Nanobody design against a DUF1488 domain-containing protein

A lone tyrosine sits among leucine, isoleucine and alanine side chains on a helical face of the target, a DUF1488 domain-containing protein from Alphaproteobacteria. Every structure and binding outcome here comes from computation, not experiment.

Target sequence: METGTGAAGTGDGQPVWRQDIEALAFRPPGHDGRCAVHRLAFRTLIGGGQPPAAAECLAYFRLHRPAFERAAADKIARRGLPPDASLHLTSRDVGRAMTAEATDTGTAGAGAGRRVN

Starting nanobody: QVQLQESGGGLVQAGGSLRLSCTYSGQISDNPYMGWFRQAPGKERETVATINGRGDSTQYADAVKGRFTISRDNAKDTVYLEMNSLKPEDTAVYYCASARRLGGGRVRFNWGQGTQVTVSS

Predicted starting complex, target first:
């Protein structure tokens, strides 16, 4: 089916790996500009010794997507960014948002459903 | 140590079907987040499908939506990839991977050895 909407990942929040800038790009909900997260930010977030592969960065993003979206929204608001502005998220931006997501969802690891994010 | 074993790869004609299996074992206290990835010759490894620990949330690459289904059987510690309507461009080494949360947002990725899927026309 050819829907023509952002089903191919354009503008609908599908993450895209940008090899030219070594980063994952996505469009934060309600924002026209693109948000980028560099491979090295993922390295810090994931906590491994080596820079993660693009596939690992994408998987990590999908695993923690609400935190990345919260981090982007918080940075847009904090910086007063116009709707079409590009932005980057650091590991600190995302880490802060992850703490907030864990608090809001009450995740503690009890039961399978409590560990899903 | 987490160990992942893929099986079910092989040669299949275009339009055919194939089912990949990935059994995981080792130092896993919960059902891990799992995924299937593939790498064709001369290309980067790409995501095919992912599934959460409960098995009720899945994601697919656009190129495989409607043709591939990821699923899991937590009683058998196994994740599956049902591949239908296979095309020559699906030819690749398919890798199973797990992601385990280490706390503080950190994640440990573990990869299988890969299983070859070849789709002939």
């Amino acid at each position: 089916m050819e829907t023509g909407t952002g089903a191919a990942g354009t503008g609908d929040g599908q993450p895209v790996w940008r090899q030219d800038i070594e980063a994952l790009a996505f469009r934060p909900p309600g924002h026209d500009g693109r948000c980028a997260v560099h491979r090295l930010a993922f390295r810090t977030l994931i906590g491994g010794g080596q820079p993660p592969a693009a596939a690992e960065c994408l998987a990590y993003f999908r695993l923690h997507r609400p935190a990345f979206e919260r981090a982007a929204a918080d940075k847009i608001a904090r910086r007063g960014l116009p709707p079409d502005a590009s932005l980057h998220l650091t590991s600190r931006d995302v880490g802060r948002a992850m703490t907030a997501e864990a608090t809001d969802t009450g995740t503690a690891g009890a039961g399978a459903g409590r560990r899903v994010n | 140590q987490v160990q992942l074993q893929e099986s079910g790869g092989g040669l299949v004609q275009a339009g055919g079907s194939l089912r990949l299996s990935c059994t995981y074992s080792g130092q896993i206290s919960d059902n891990p987040y799992m995924g299937w990835f593939r790498q064709a010759p001369g290309k980067e490894r790409e995501t095919v499908a992912t599934i959460n620990g409960r098995g009720d949330s899945t994601q697919y690459a656009d190129a495989v939506k409607g043709r591939f289904t990821i699923s899991r059987d937590n009683a058998k510690d196994t994740v599956y990839l049902e591949m239908n309507s296979l095309k020559p461009e699906d030819t690749a080494v398919y890798y199973c991977a797990s992601a385990r949360r280490l706390g503080g947002g950190r994640v440990r990725f573990n990869w299988g050895q890969g299983t070859q899927v070849t789709v002939s026309s």

Numbering runs sequentially along each chain rather than by an antibody scheme. The starting nanobody meets the target mainly through CDR3, with help from CDR1, CDR2 and the framework. Each candidate carries substitutions in the best nanobody so far, the parent, and is compared with it.

The first candidate changes Phe109 to Val in CDR3, where the ring lies against target Ile46, Glu56 and Ala59. Predicted affinity decreases, and the model cannot place the nanobody reliably. Valine is probably too short to span this patch.

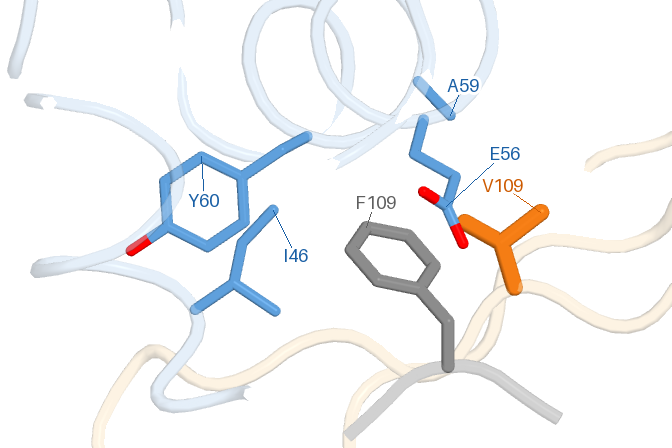
Phe109 to Val near target Ile46, Glu56 and Ala59, with the old side chain gray, the new one orange and target residues blue. Only one of the repeated predictions is pictured each time, with dashes for its possible hydrogen bonds; some don't hold up in repeat predictions, and the text doesn't count them.

Arg101 to Phe replaces a CDR3 side chain that rests on target Leu63. The result is a decrease in predicted affinity, with no dependable binding arrangement. A hydrophobic neighbor alone is evidently no guarantee that a ring will suit.

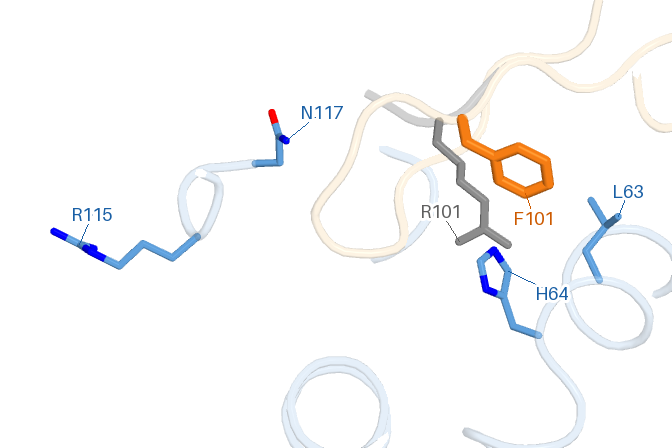
Arg101 to Phe near target Leu63 and His64.

Next, Asp30 to Ser and Pro32 to Ala in CDR1 join Gly105 to Pro in CDR3. Only the glycine has a steady contact, a backbone hydrogen bond to target Tyr60. Predicted affinity decreases and the docking becomes uncertain, with no way to single out a cause.

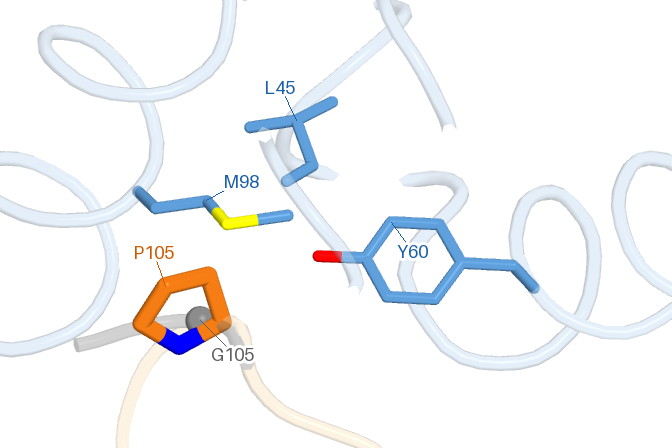
Gly105 to Pro near target Leu45, Tyr60 and Met98.

Another candidate combines Asp30 to Glu, Arg101 to Phe and Gly105 to Leu, altering the residues that touch target Leu63 and Tyr60. Predicted affinity decreases, leaving no trustworthy complex. Phe101 is already unfavorable alone, so the other substitutions are hard to judge.

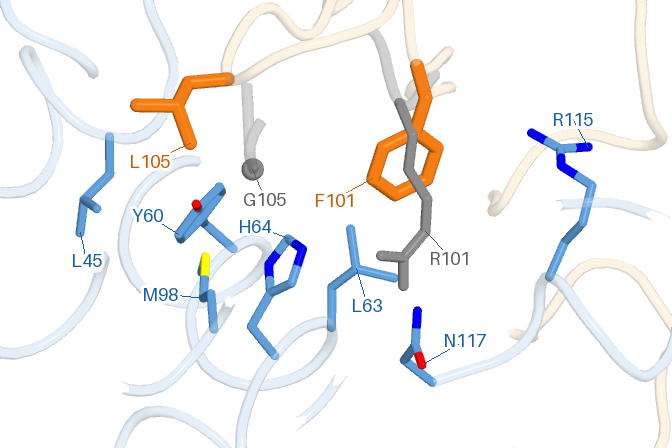
Gly105 to Leu and Arg101 to Phe, laid onto the parent's pose near target Tyr60 and Leu63.

Arg54 to Ser in CDR2 accompanies Arg101 to Leu and Phe109 to Pro. The arginines touch target Val116 and Leu63 respectively, and the phenylalanine covers the Ile46 patch. This set decreases predicted affinity and yields no settled placement. Losing the ring may contribute, as with valine.

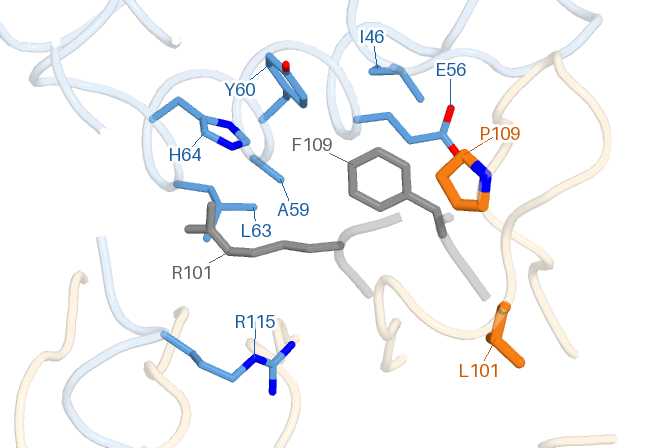
Phe109 to Pro and Arg101 to Leu, laid onto the parent's pose near target Ile46, Glu56 and Leu63.

Asp30 to Pro, Arg54 to Tyr and Arg101 to His change a residue with no steady contact and the arginines on target Val116 and Leu63. Predicted affinity decreases. The modelled complex is too uncertain to show why.

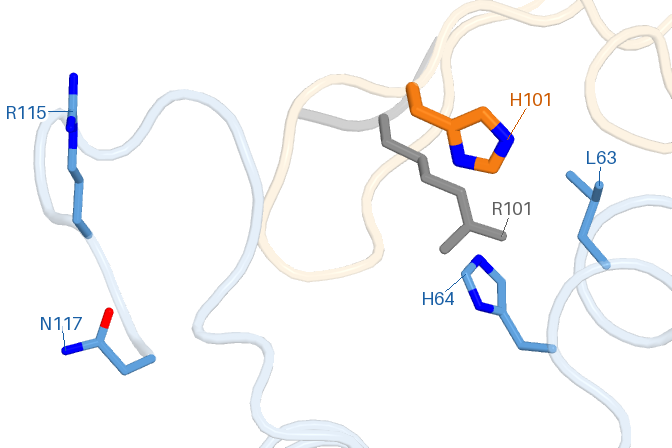
Arg101 to His near target Leu63 and His64.

Tyr33 to Pro in CDR1 comes with Arg54 to Thr and Arg101 to Asp. Tyr33 and Arg101 both lean on target Leu63, and Arg54 on Val116. A decrease in predicted affinity follows, without a reliable pose. Shortening both side chains at Leu63 may leave it poorly covered.

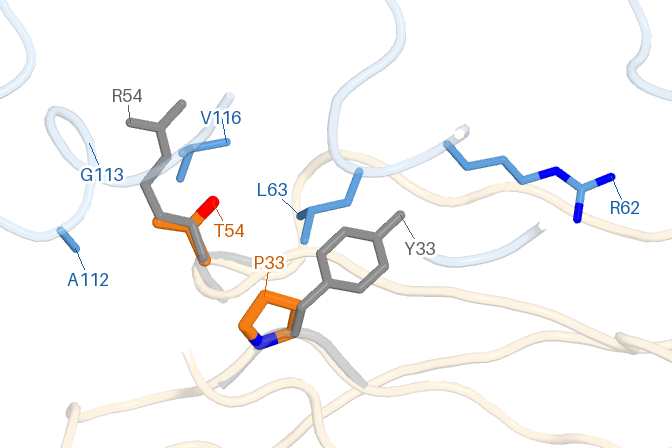
Tyr33 to Pro and Arg54 to Thr, laid onto the parent's pose near target Arg62, Leu63 and Val116.

The next candidate carries Asn52 to Ile in CDR2, with Ala99 to Val and Arg101 to Pro in CDR3. Only Arg101 has a steady contact, with target Leu63. Predicted affinity increases, and this becomes the parent. Val99 grazes target Leu63 and nanobody Val107 gains side-chain packing against target Ile46, while Ile52 and Pro101 make no lasting contact. Proline may shape the loop in a way the other replacements at 101 cannot, though its effect is not isolated.

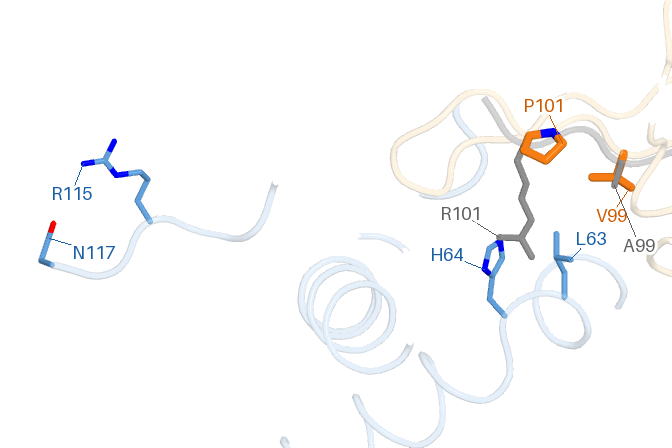
Arg101 to Pro and Ala99 to Val near target Leu63 and His64.

Arg106 to Asp, Val107 to Phe and Phe109 to Met rework the CDR3 stretch around target Ile46. All three touch it, Val107 also through a backbone hydrogen bond, and they reach target Gly47, Tyr60 and Glu56 respectively. Predicted affinity decreases and no clear docking emerges, suggesting that this stretch depends on a close fit.

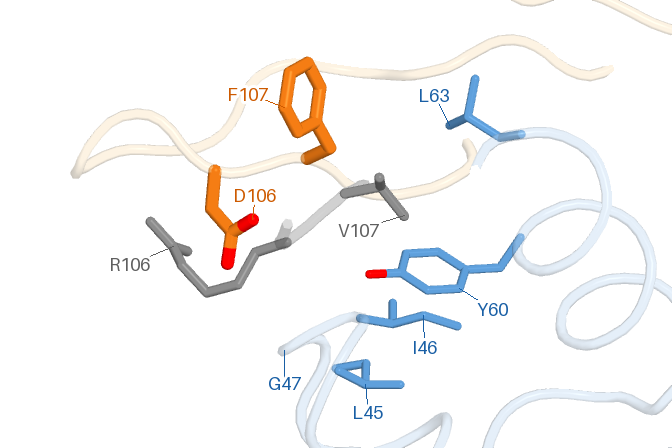
Val107 to Phe and Arg106 to Asp, laid onto the parent's pose near target Ile46, Gly47 and Tyr60.

Tyr33 to Asp, Val99 to Leu and Gly105 to Arg come next. Tyr33 now lies on target Ala59 and Leu63, Val99 brushes Leu63, and Gly105 bonds to Tyr60. Predicted affinity decreases sharply, with no credible placement. Putting charges against largely nonpolar surface is a plausible cause.

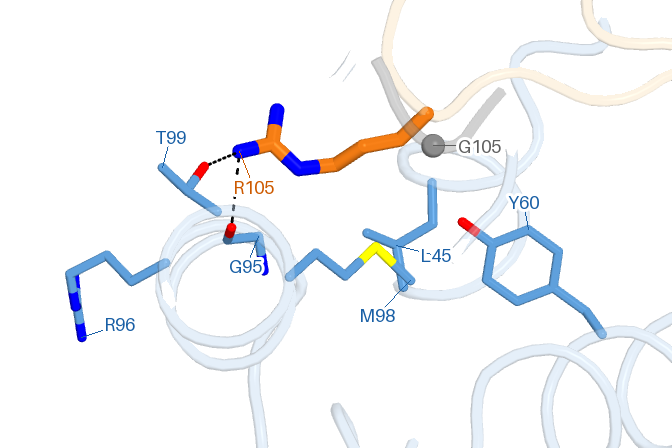
Gly105 to Arg near target Leu45, Tyr60 and Met98.

Arg106 to Tyr alone replaces the side chain lying along target Ile46 and Gly47. Here predicted affinity decreases, and the pose is unresolved. Arginine's long, flexible chain may follow this edge better than a rigid ring does.

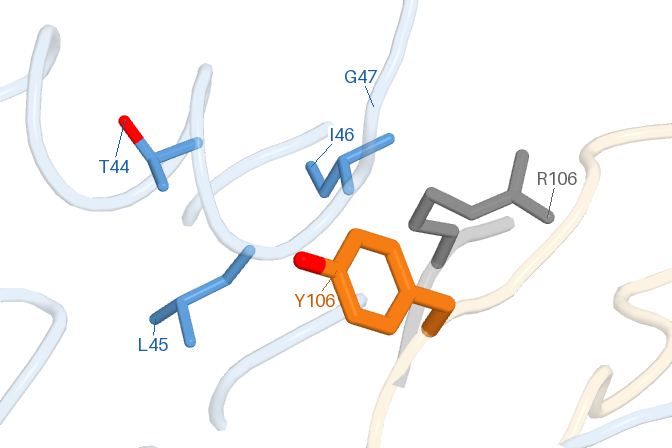
Arg106 to Tyr near target Ile46 and Gly47.

Tyr33 to Leu alone exchanges the CDR1 ring on target Ala59 and Leu63. Predicted affinity increases greatly, making this the new parent. Leu33 sits against target Ala59 and Arg62, and nanobody Pro32 now reaches target Leu63. A compact hydrophobic side chain probably lets CDR1 settle closer to the helix, while offering more nonpolar reach than proline or aspartate.

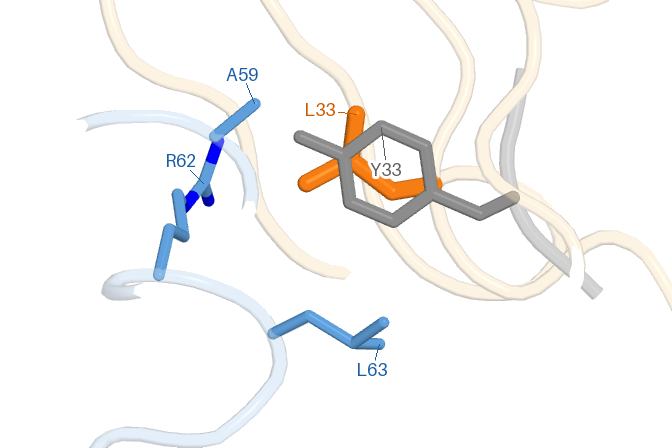
Tyr33 to Leu near target Ala59, Arg62 and Leu63.

Ile52 to Gln, Val99 to Ala and Val107 to Thr follow. In this parent, Ile52 rests on target Arg62, Val99 skims Ala59 and Leu63, and Val107 meets Ile46 and Tyr60. There is a large decrease in predicted affinity, and the model finds no firm arrangement. Each substitution reduces hydrophobic character, which likely weakens the packing.

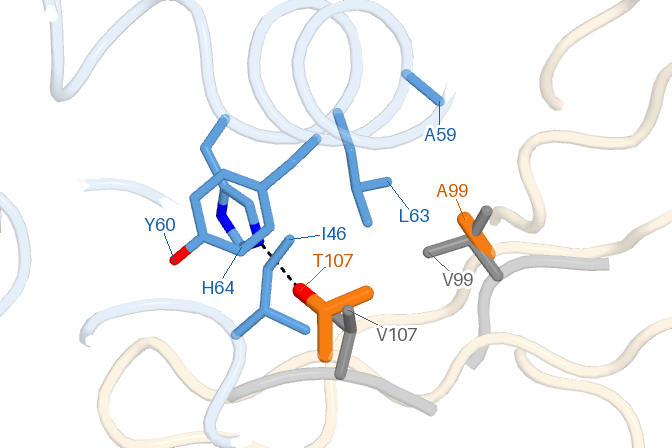
Val107 to Thr and Val99 to Ala near target Ile46, Tyr60 and Leu63.

Arg106 to Ser, Val107 to Thr and Phe109 to Ile again alter the residues surrounding target Ile46. Predicted affinity decreases steeply, and the complex is poorly defined. Smaller or more polar side chains presumably cover this patch less well.

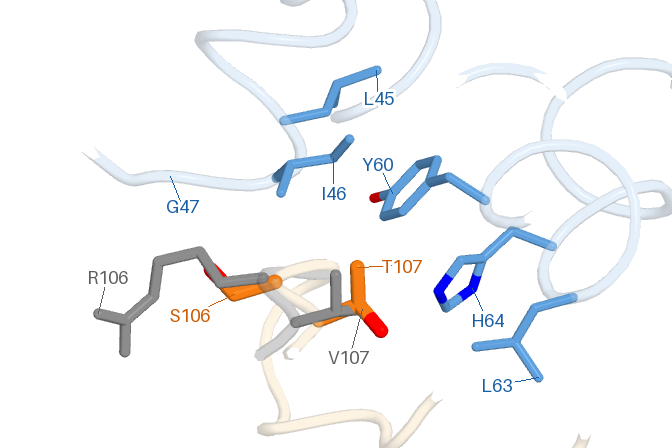
Val107 to Thr and Arg106 to Ser near target Ile46, Gly47 and Tyr60.

Thr50 to Leu changes a CDR2 residue that hydrogen-bonds to target Arg62, with both backbone and side-chain bonding. Predicted affinity decreases. Leu50 still touches Arg62, but the bonds disappear, as do nanobody Ser57's hydrogen bonds and Leu33's packing with that arginine. Its charged tip appears to need polar partners, which leucine cannot supply.

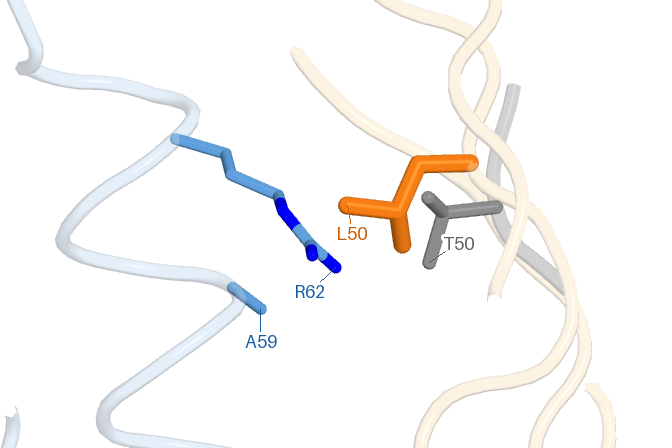
Thr50 to Leu near target Ala59 and Arg62.

Asp30 to Ser is combined with Gly104 to Val and Gly105 to Pro in CDR3. Of these, only Gly105 has a steady contact, its backbone bond to target Tyr60. Predicted affinity increases, and the candidate becomes the parent. Val104 reaches target Met98, Pro105 adds contact with Leu45 while keeping the Tyr60 bond, and Val99 settles onto Leu63. Ser30 remains unengaged. Added hydrophobic contact and a stiffer loop may help. Ser30 and Pro105 also appeared in an unfavorable candidate alongside Ala32, so their value seems to depend on context.

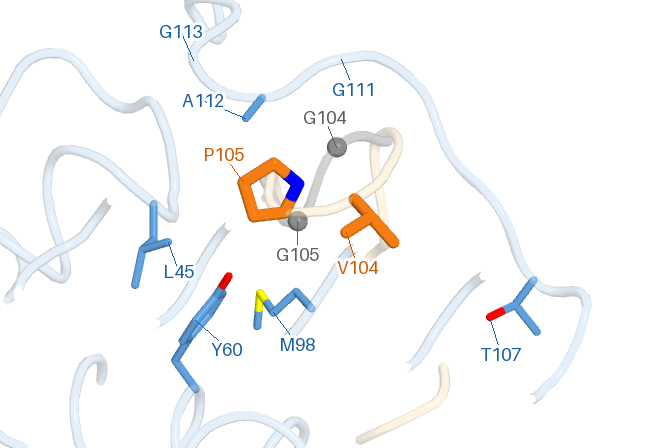
Gly105 to Pro and Gly104 to Val near target Leu45, Tyr60 and Met98.

Val107 to Asp alone replaces the side chain nestled against target Ile46 and Tyr60. Predicted affinity decreases markedly, with no convincing pose. Burying a carboxylate there is probably costly. Together with the threonine and phenylalanine candidates, this points to a small nonpolar niche.

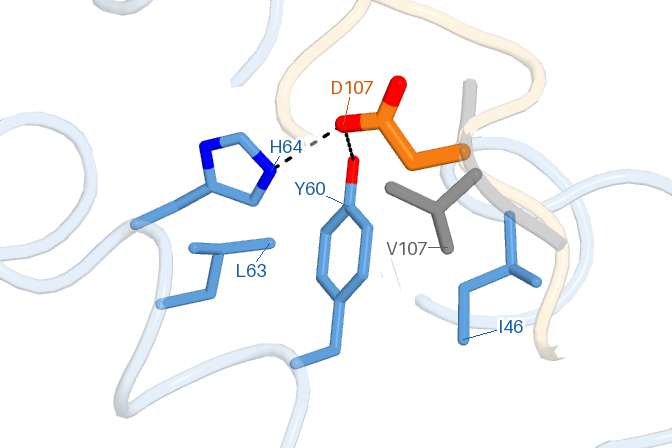
Val107 to Asp near target Ile46, Tyr60 and Leu63.

Leu33 to Asn, Pro105 to Ala and Phe109 to Trp touch separate parts of the site. Leu33 covers target Ala59, Arg62 and Leu63, Pro105 meets Leu45 and Tyr60, and Phe109 spans Ile46, Glu56 and Ala59. The outcome is a large decrease in predicted affinity and an indeterminate pose. Added polarity, lost packing or an oversized ring could each contribute.

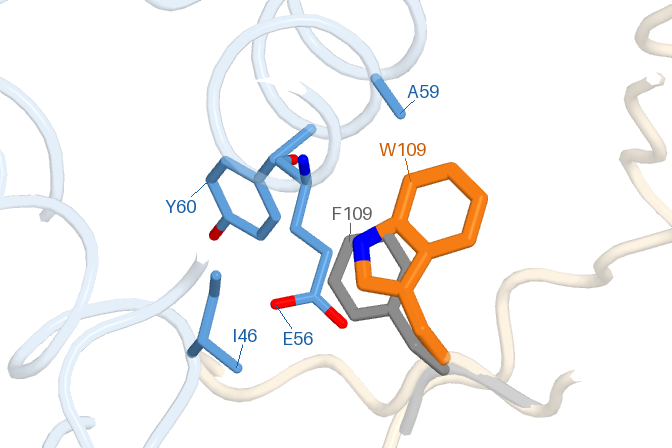
Phe109 to Trp, laid onto the parent's pose near target Ile46, Glu56 and Ala59.

The best design overall carries Asp30 to Ser, Tyr33 to Leu, Asn52 to Ile, Ala99 to Val, Arg101 to Pro, Gly104 to Val and Gly105 to Pro. Its predicted affinity is far above that of the start, and its interface is modelled with confidence.

Final nanobody: QVQLQESGGGLVQAGGSLRLSCTYSGQISSNPLMGWFRQAPGKERETVATIIGRGDSTQYADAVKGRFTISRDNAKDTVYLEMNSLKPEDTAVYYCASVRPLGVPRVRFNWGQGTQVTVSS

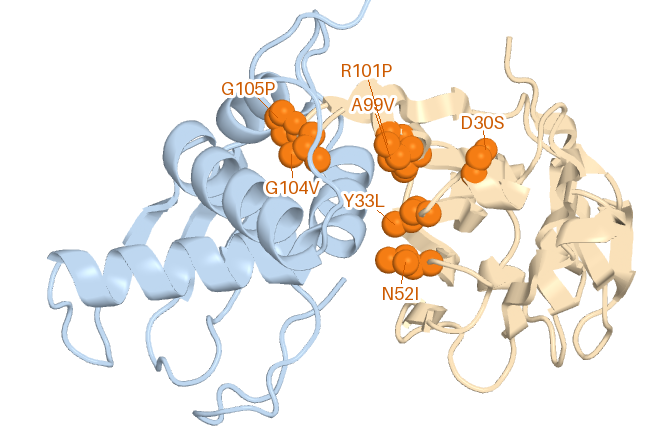
The final complex, with the target pale blue, the nanobody pale orange and side chains that differ from the start as orange spheres.

For this target, the predictions favor closely fitted hydrophobic side chains. Nanobody Leu33, the only gain isolated by a single substitution, covers target Ala59, Arg62 and Leu63, with Pro32 and Val99 also on Leu63. Position 107 suits a small nonpolar residue against target Ile46 and Tyr60, and position 109 suits phenylalanine. Val104 and Pro105 extend the interface to target Met98 and Leu45, and Pro101 may support the loop, although these gains come only in combinations.

The favored design also keeps polar partners for the target's charges: Thr50, Ser57 and Gln59 hydrogen-bond to target Arg62, and framework Trp111 to target Glu56. Framework Phe37 stays against target Ala55, and Arg106 along Ile46. The predictions argue against charge at 107, a smaller side chain at 109, an aromatic ring at 101 or 106, and loss of the hydroxyl at 50.